The target is a GIY-YIG nuclease family protein from an Omnitrophica bacterium, possibly a single domain of it. The modelled site spans strands, helices and adjoining loops, and the binder is an antibody Fv. All structures and outcomes here are model predictions, which experiments might not reproduce.

Target sequence: MMWYVYLLRCGNGALYTGISIDVATRVQQHQAGKGSSYVRQHGAQDVVYSEPHRTKSEAMKRECEIKGWTRRKKLGLFGTRLVPSA

Starting design: VH: QVQLVQSGAEVKKPGASVKVSCKASGYTSTNNVIHWVRQAPGQGLEWIGKIFTNEDYVHFNQKFEDRATLTVDRSTSTVYMELSSLRSEDTAVYYCAKVEFLGFNYWGQGTTVTVSS VL: DIQMTQSPSSLSASVGDRVTITCRTSGNVEKFLAWYQQKPGKAPKLLIYNTNSLADAVPSRFSGSGSGTDYTLTISSLQPEDFATYYCQHNIISGYTFGGGTKVEIK

Structure prediction before any mutation:
Amino acid sequence: MMWYVYLLRCGNGALYTGISIDVATRVQQHQAGKGSSYVRQHGAQDVVYSEPHRTKSEAMKRECEIKGWTRRKKLGLFGTRLVPSA
Amino acid sequence: QVQLVQSGAEVKKPGASVKVSCKASGYTSTNNVIHWVRQAPGQGLEWIGKIFTNEDYVHFNQKFEDRATLTVDRSTSTVYMELSSLRSEDTAVYYCAKVEFLGFNYWGQGTTVTVSS
Amino acid sequence: DIQMTQSPSSLSASVGDRVTITCRTSGNVEKFLAWYQQKPGKAPKLLIYNTNSLADAVPSRFSGSGSGTDYTLTISSLQPEDFATYYCQHNIISGYTFGGGTKVEIK
């Protein structure tokens, strides 16, 4: 059974970090207001990143690590910053 | 109420570049993710890439990484897609789209780009 | 990269028929699977997101199901306005790949 660490984009633009064995179902719970209080307050928009882990413990450690990152570092998981021309 | 309005059709020669615009309206566009998708005549849909309009972050389909550029003008709520070194196989309708609820809910009207000698 | 295989590539059906379209993926897409309808000369329209959630204003005759690598779109009673091409799409991680499309023609 794989555990996924995911990033959810919220209505205020924030990147919420969570874990689940079924991210799609978990996001439906968030959209229905049955998830975390943060996501309930700001709304769920879309999942922008997901990575698999073999155990819940590994996923929880990774979740904690990502939660400590700056927004820019989180964005680096699934995008690259544009280099200004000139 | 959300609208994505794209620039008009383009005719280009091989080796040239094209820049297609996509203007968002109907809500605050400064905190959005805009995707680009194309469709060659008689063919399916092909994802090109996305841009986070507030952070200037991009993510491309690897196929287009070397030739595509996505930019945003926040003052006009307009995203631009530029494709360089055009070939005849780049002839397609180019769409911008916005994601809400884990799907592309809003699409621009499409921009036909024709690459011919 | 995740490859998406739709079947059939085309089909013909009568008004009132039940139509099922399948989408198979080369890897687990974690139910992040959407379905789009496209009519000639028009942009695609989102029908289903997150495997089985109906988009706004989409008729209840459309439904989606699936998990892992196997997904389906079902039209329970085909209507004349359902003549279109249908695309599946995964929409997470490193890409947003579309299936090759299924053209639905009404007899």

Numbering is sequential along each chain. Each mutant is built on and compared with the baseline, the best design so far. The first baseline, the starting design, has no reliably modelled binding mode.

## Mutant 1

Heavy-chain F52Y/N54H/F101N outperforms the starting design in silico and becomes the baseline. Heavy-chain Y52, in CDR-H2, rests against target R9, V48 and F78 and hydrogen-bonds to target D46. Heavy-chain H54 and N101 only graze the target. The added hydroxyl is a plausible contributor, although no substitution is tested alone.

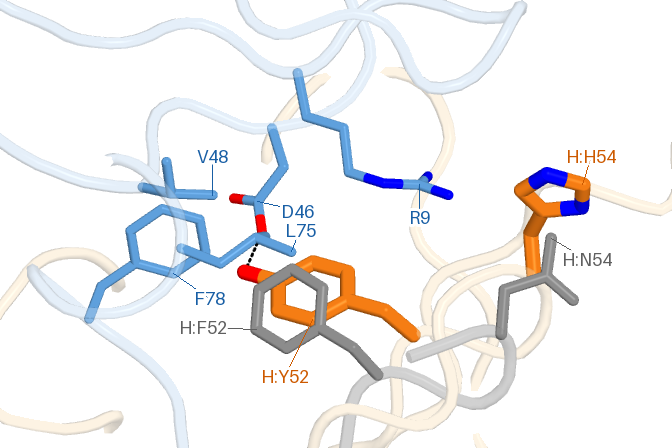
Heavy-chain F52Y/N54H near target R9, D46, V48, L75 and F78, with old side chains gray, new ones orange and target residues blue. In every panel, a dashed line is a polar contact in that particular model; some don't hold up in repeat predictions, and the text doesn't count them.

## Mutant 2

Heavy-chain N31P/N32L/E55V is a far poorer predicted binder, with no dependable pose. In the baseline, heavy-chain N31 hydrogen-bonds to target N12 and Q45, and heavy-chain E55 forms salt bridges with target R9 and R71. The nonpolar replacements probably suit this polar patch badly.

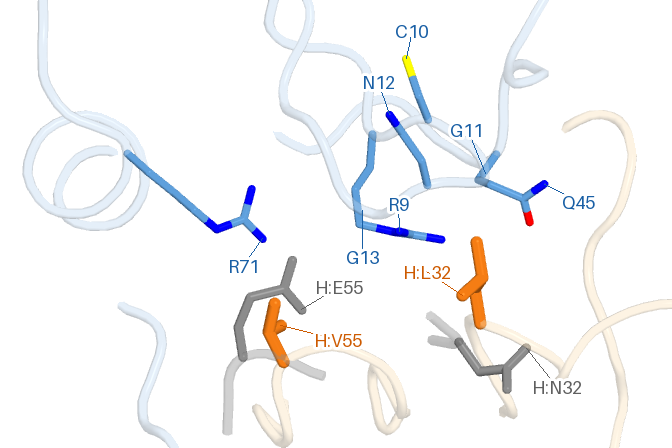
Heavy-chain E55V/N32L beside target R9, N12, Q45 and R71.

## Mutant 3

For heavy-chain Y52W/Y57D with light-chain Y96R, the predicted effect is negative and the pose becomes uncertain. Tryptophan lacks the hydroxyl available to target D46, while aspartate replaces a ring that lay against target L75 and T80 with a charge. Either change could matter; light-chain Y96 had little contact.

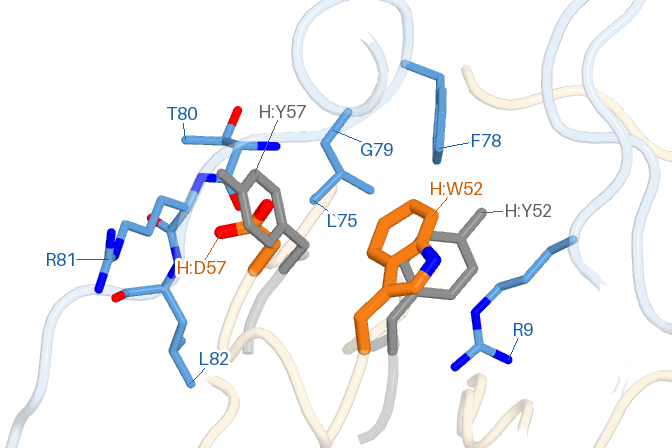
Heavy-chain Y52W/Y57D laid onto the earlier pose, near target R9, L75, F78 and T80.

## Mutant 4

Heavy-chain V58T with light-chain I92Y performs about the same in silico, so the baseline stands. Both positions contact the target only lightly before and after substitution, consistent with the neutral result.

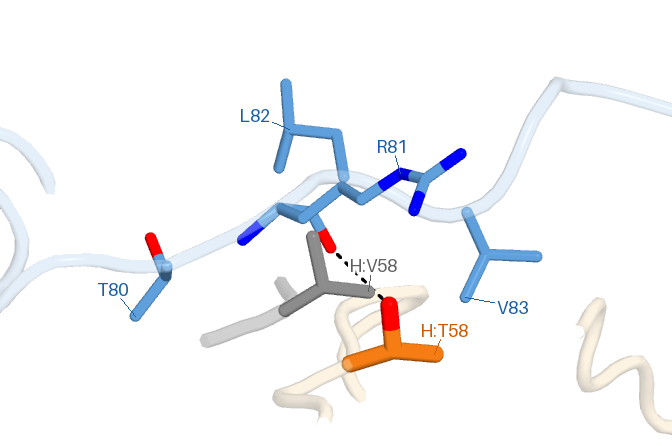
Heavy-chain V58T alongside target T80, R81, L82 and V83.

## Mutant 5

Heavy-chain N32Y/E100K with light-chain Y49A underperforms by a wide margin in silico. No reliable pose remains. The original residues only skim the target, so their contacts do not explain the loss; the charge reversal in CDR-H3 or altered loop support might.

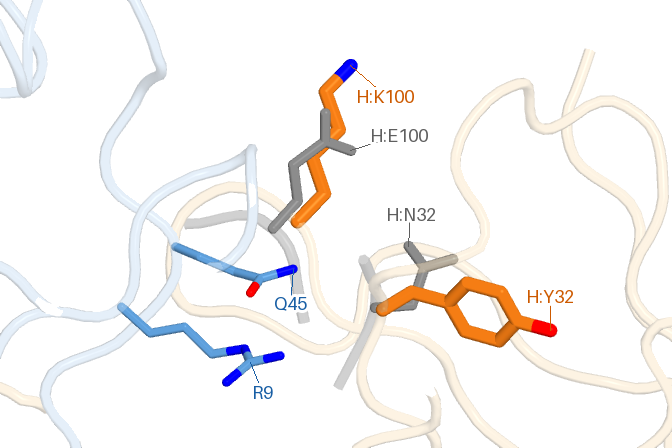
Heavy-chain N32Y/E100K near target R9 and Q45.

## Mutant 6

The predicted effect of heavy-chain Y52H/L102F is neutral, and neither substitution is kept. In CDR-H3, heavy-chain F102 extends the leucine's contacts with target V27, D46 and V47 to L8, Q31, A44 and Q45. Heavy-chain H52, however, gives up the tyrosine's packing and its hydrogen bond to target D46. Gains and losses may cancel.

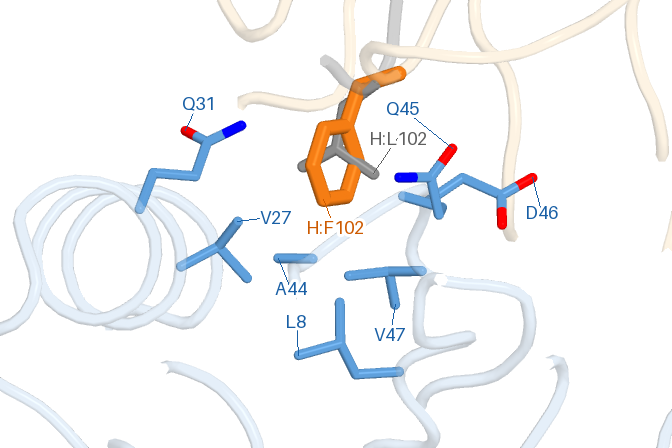
Heavy-chain L102F among target L8, V27, Q31 and A44 to V47.

## Mutant 7

Heavy-chain Y52A with light-chain Y49F is a poorer predicted binder and cannot be placed with confidence. Alanine removes the ring and hydroxyl that engaged target R9, D46, V48 and F78. This seems the likelier cause, since light-chain Y49, a framework residue, made only glancing contact.

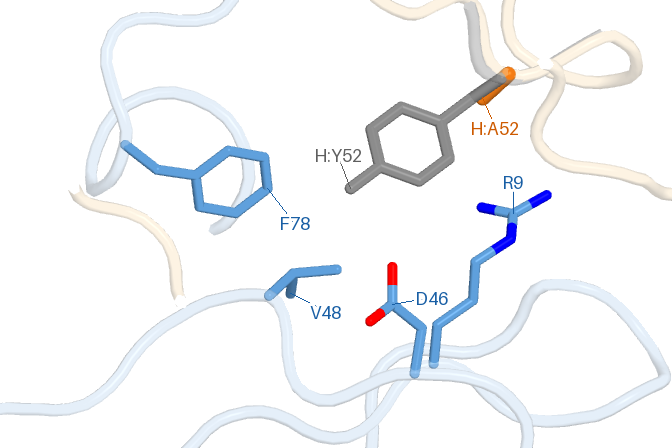
Heavy-chain Y52A facing target R9, D46, V48 and F78.

## Mutant 8

Light-chain N50L/I92Y/I93V has a large positive predicted effect and becomes the baseline. In CDR-L2, light-chain L50 keeps the backbone hydrogen bond with target Q28 and adds packing against target A24 and V27, a nonpolar helical patch suited to leucine. In CDR-L3, light-chain Y92 remains peripheral and V93 retains contact with target Y49. The leucine is a plausible source of the gain but is not isolated.

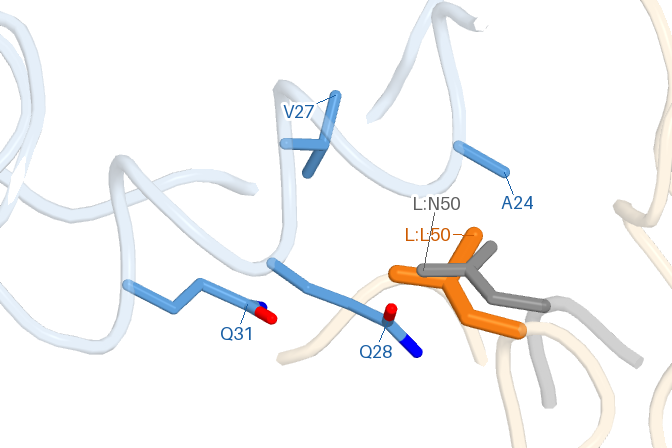
Light-chain N50L against target A24, V27, Q28 and Q31.

## Mutant 9

Heavy-chain V99L with light-chain K31F/S94Y underperforms in silico. Light-chain Y94 reaches target F78, but light-chain F31 forfeits the lysine's salt bridge with target D22. Heavy-chain L99 shifts its packing from target Q45 to D46, and the salt bridge from heavy-chain K50 to target D46 disappears. The added packing apparently fails to compensate for the lost charge pairs.

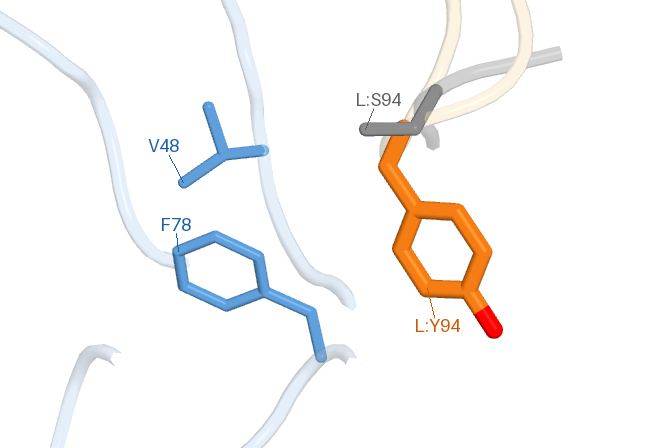
Light-chain S94Y near target V48 and F78.

## Mutant 10

Heavy-chain I51L with light-chain F32G/S53R is a much poorer predicted binder. Glycine removes the CDR-L1 ring that covered target V23, A24 and V47, probably leaving this hydrophobic patch underfilled. Light-chain R53 also loses the serine's hydrogen bond to target Q28. Heavy-chain position 51 makes no persistent target contact in either form.

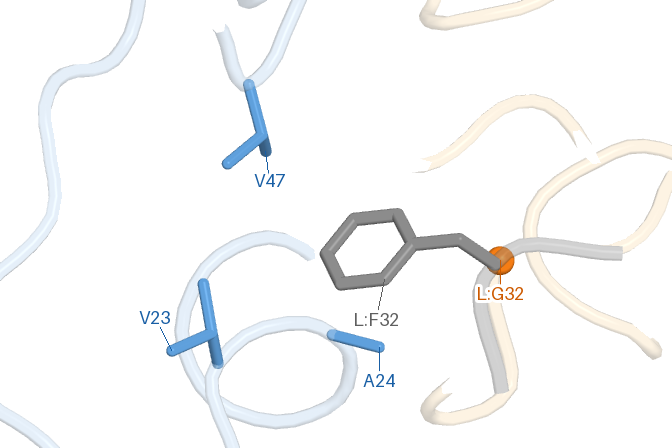
Light-chain F32G opposite target V23, A24 and V47.

## Mutant 11

The predicted effect of heavy-chain D56G/Y57D is negative. Heavy-chain G56 loses the aspartate's hydrogen bonds with target V83 and S85, and heavy-chain D57 keeps contact with target T80 but not F78. As in mutant 3, a carboxylate seems a poor substitute for a ring beside nonpolar target residues.

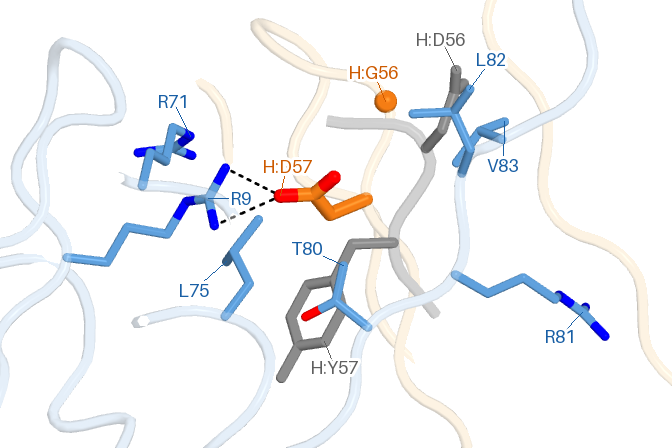
Heavy-chain Y57D/D56G near target R9, R71, L75 and T80 to V83.

## Mutant 12

Heavy-chain N31E/V58Y underperforms the baseline in silico. Heavy-chain E31 gains a salt bridge with target R9 but loses the asparagine's hydrogen bonds with target N12 and Q45. Heavy-chain Y58 adds packing against target L82 while losing a backbone hydrogen bond with target R81. The new salt bridge may be worth less than the bonds surrendered.

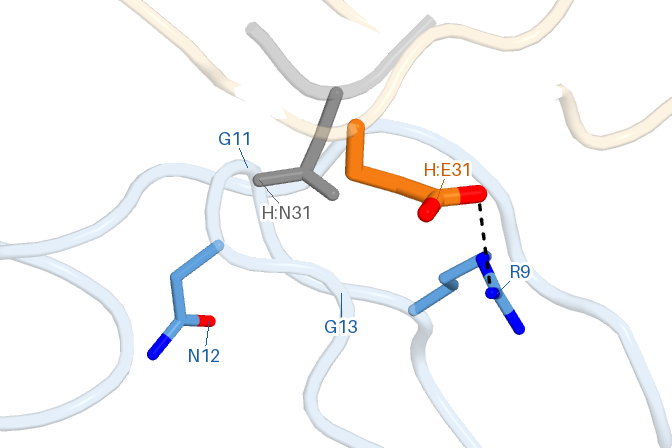
Heavy-chain N31E beside target R9, G11, N12 and G13.

## Mutant 13

Heavy-chain N101D/L102Y with light-chain S94N is a poorer predicted binder. Heavy-chain Y102 trades a backbone hydrogen bond with target Q45 for a bond to the target V47 backbone, while the other positions remain marginal. The contacts offer no clear explanation, though heavy-chain D101 may add unfavorable charge near target D46.

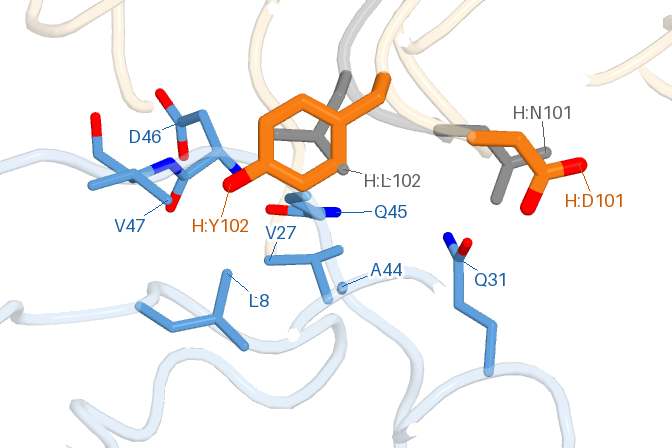
Heavy-chain L102Y/N101D near target V27, Q31 and A44 to V47.

## Mutant 14

For heavy-chain E55P with light-chain F32L/Y49H, the predicted effect is negative. Proline eliminates the salt bridges with target R9 and R71. Light-chain L32 still meets target A24 and V47 but no longer V23, and light-chain H49 lacks sustained contact. Lost charge pairing and reduced hydrophobic coverage may both contribute.

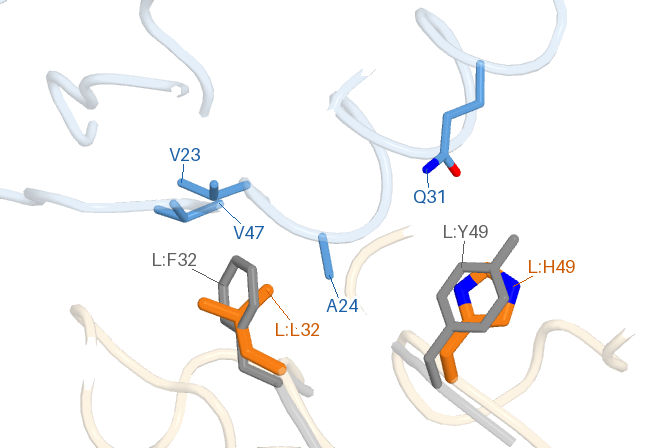
Light-chain F32L/Y49H near target V23, A24, Q31 and V47.

## Mutant 15

Heavy-chain Y57F with light-chain S94A/Y96K underperforms in silico. Heavy-chain F57 keeps contact with target F78 and trades T80 for L75, G79 and R81. Light-chain A94 has no lasting contact, and light-chain K96 loses the tyrosine's hydrogen bond to target D46 without forming a salt bridge. That loss may outweigh the broader packing.

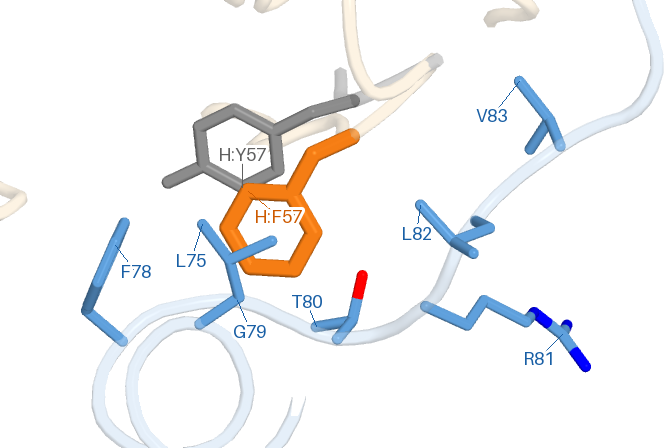
Heavy-chain Y57F beside target L75 and F78 to V83.

## Mutant 16

Heavy-chain V58T with light-chain E30L is a better predicted binder and becomes the baseline. In CDR-L1, leucine replaces a hydrogen bond to target Y4 with packing against that aromatic residue. Heavy-chain T58 relinquishes the valine's contacts with target R81 and V83. Because V58T also appeared in the neutral mutant 4, E30L may be the larger contributor, but the backgrounds differ.

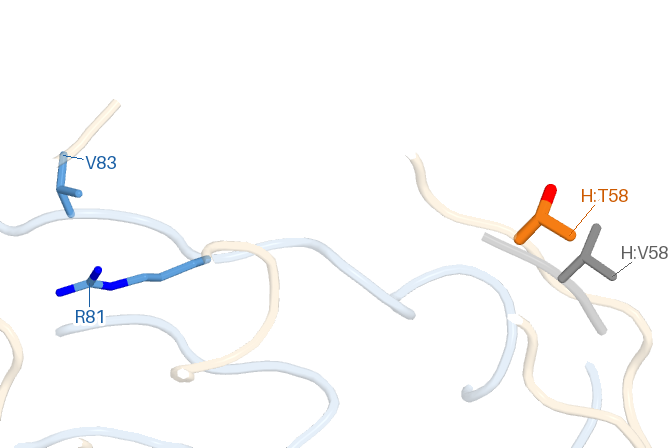
Heavy-chain V58T near target R81 and V83.

## Mutant 17

Heavy-chain V33S with light-chain N28W/L50W has a large negative predicted effect, leaving no credible pose. In the baseline, heavy-chain V33 lies against target Q45, light-chain N28 has a backbone hydrogen bond with target R81, and light-chain L50 fits against target A24, V27 and Q28. The tryptophans may be too bulky, and serine may weaken packing.

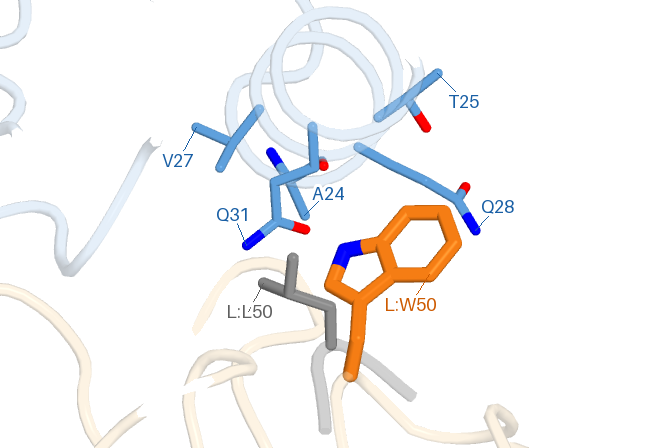
Light-chain L50W beside target A24, T25, V27, Q28 and Q31.

## Final design and target preferences

Mutant 16 is the best design overall, carrying heavy-chain F52Y/N54H/V58T/F101N and light-chain E30L/N50L/I92Y/I93V. It far outperforms the starting design in silico, with a confidently modelled interface.

Final design: VH: QVQLVQSGAEVKKPGASVKVSCKASGYTSTNNVIHWVRQAPGQGLEWIGKIYTHEDYTHFNQKFEDRATLTVDRSTSTVYMELSSLRSEDTAVYYCAKVENLGFNYWGQGTTVTVSS VL: DIQMTQSPSSLSASVGDRVTITCRTSGNVLKFLAWYQQKPGKAPKLLIYLTNSLADAVPSRFSGSGSGTDYTLTISSLQPEDFATYYCQHNYVSGYTFGGGTKVEIK

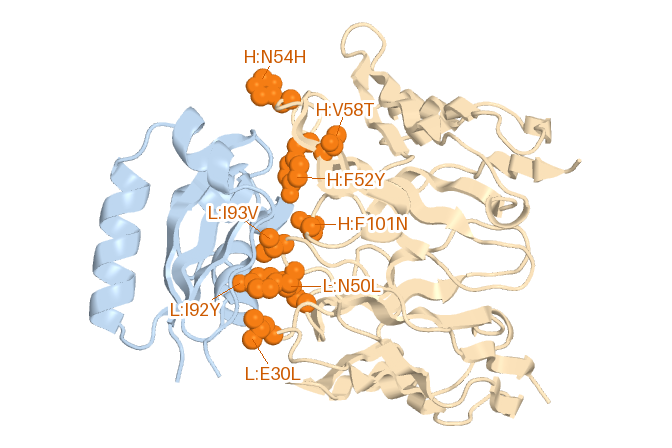
The final complex, with the target pale blue, the binder pale orange and side chains that differ from the start as orange spheres.

Since substitutions were always combined, individual preferences are inferences. On the light chain, the predictions favor hydrophobic side chains of matched size: F32 over target V23, A24 and V47, L50 against target A24, V27 and Q28, and L30 against target Y4. Light-chain Y92 and V93 cover the target surface from V47 to S50, while light-chain K31 pairs with target D22 and light-chain S53 hydrogen-bonds to target Q28.

On the heavy chain, they favor Y52, which combines ring packing with a hydrogen bond to target D46, and an acidic E55 opposite target R9 and R71. Heavy-chain N31 supplies hydrogen bonding near target N12, and heavy-chain Y57 an aromatic partner for target F78. Heavy-chain V33, V99 and L102 gather around target Q45, with phenylalanine apparently tolerated at heavy-chain 102.

The predictions disfavor removing these salt bridges, shrinking heavy-chain Y52 to alanine or light-chain F32 to smaller residues, and placing aspartate at heavy-chain 57. Tryptophan at heavy-chain 52 or light-chain 50 also appears only in poorer predicted binders, suggesting that this site rewards fit more than bulk.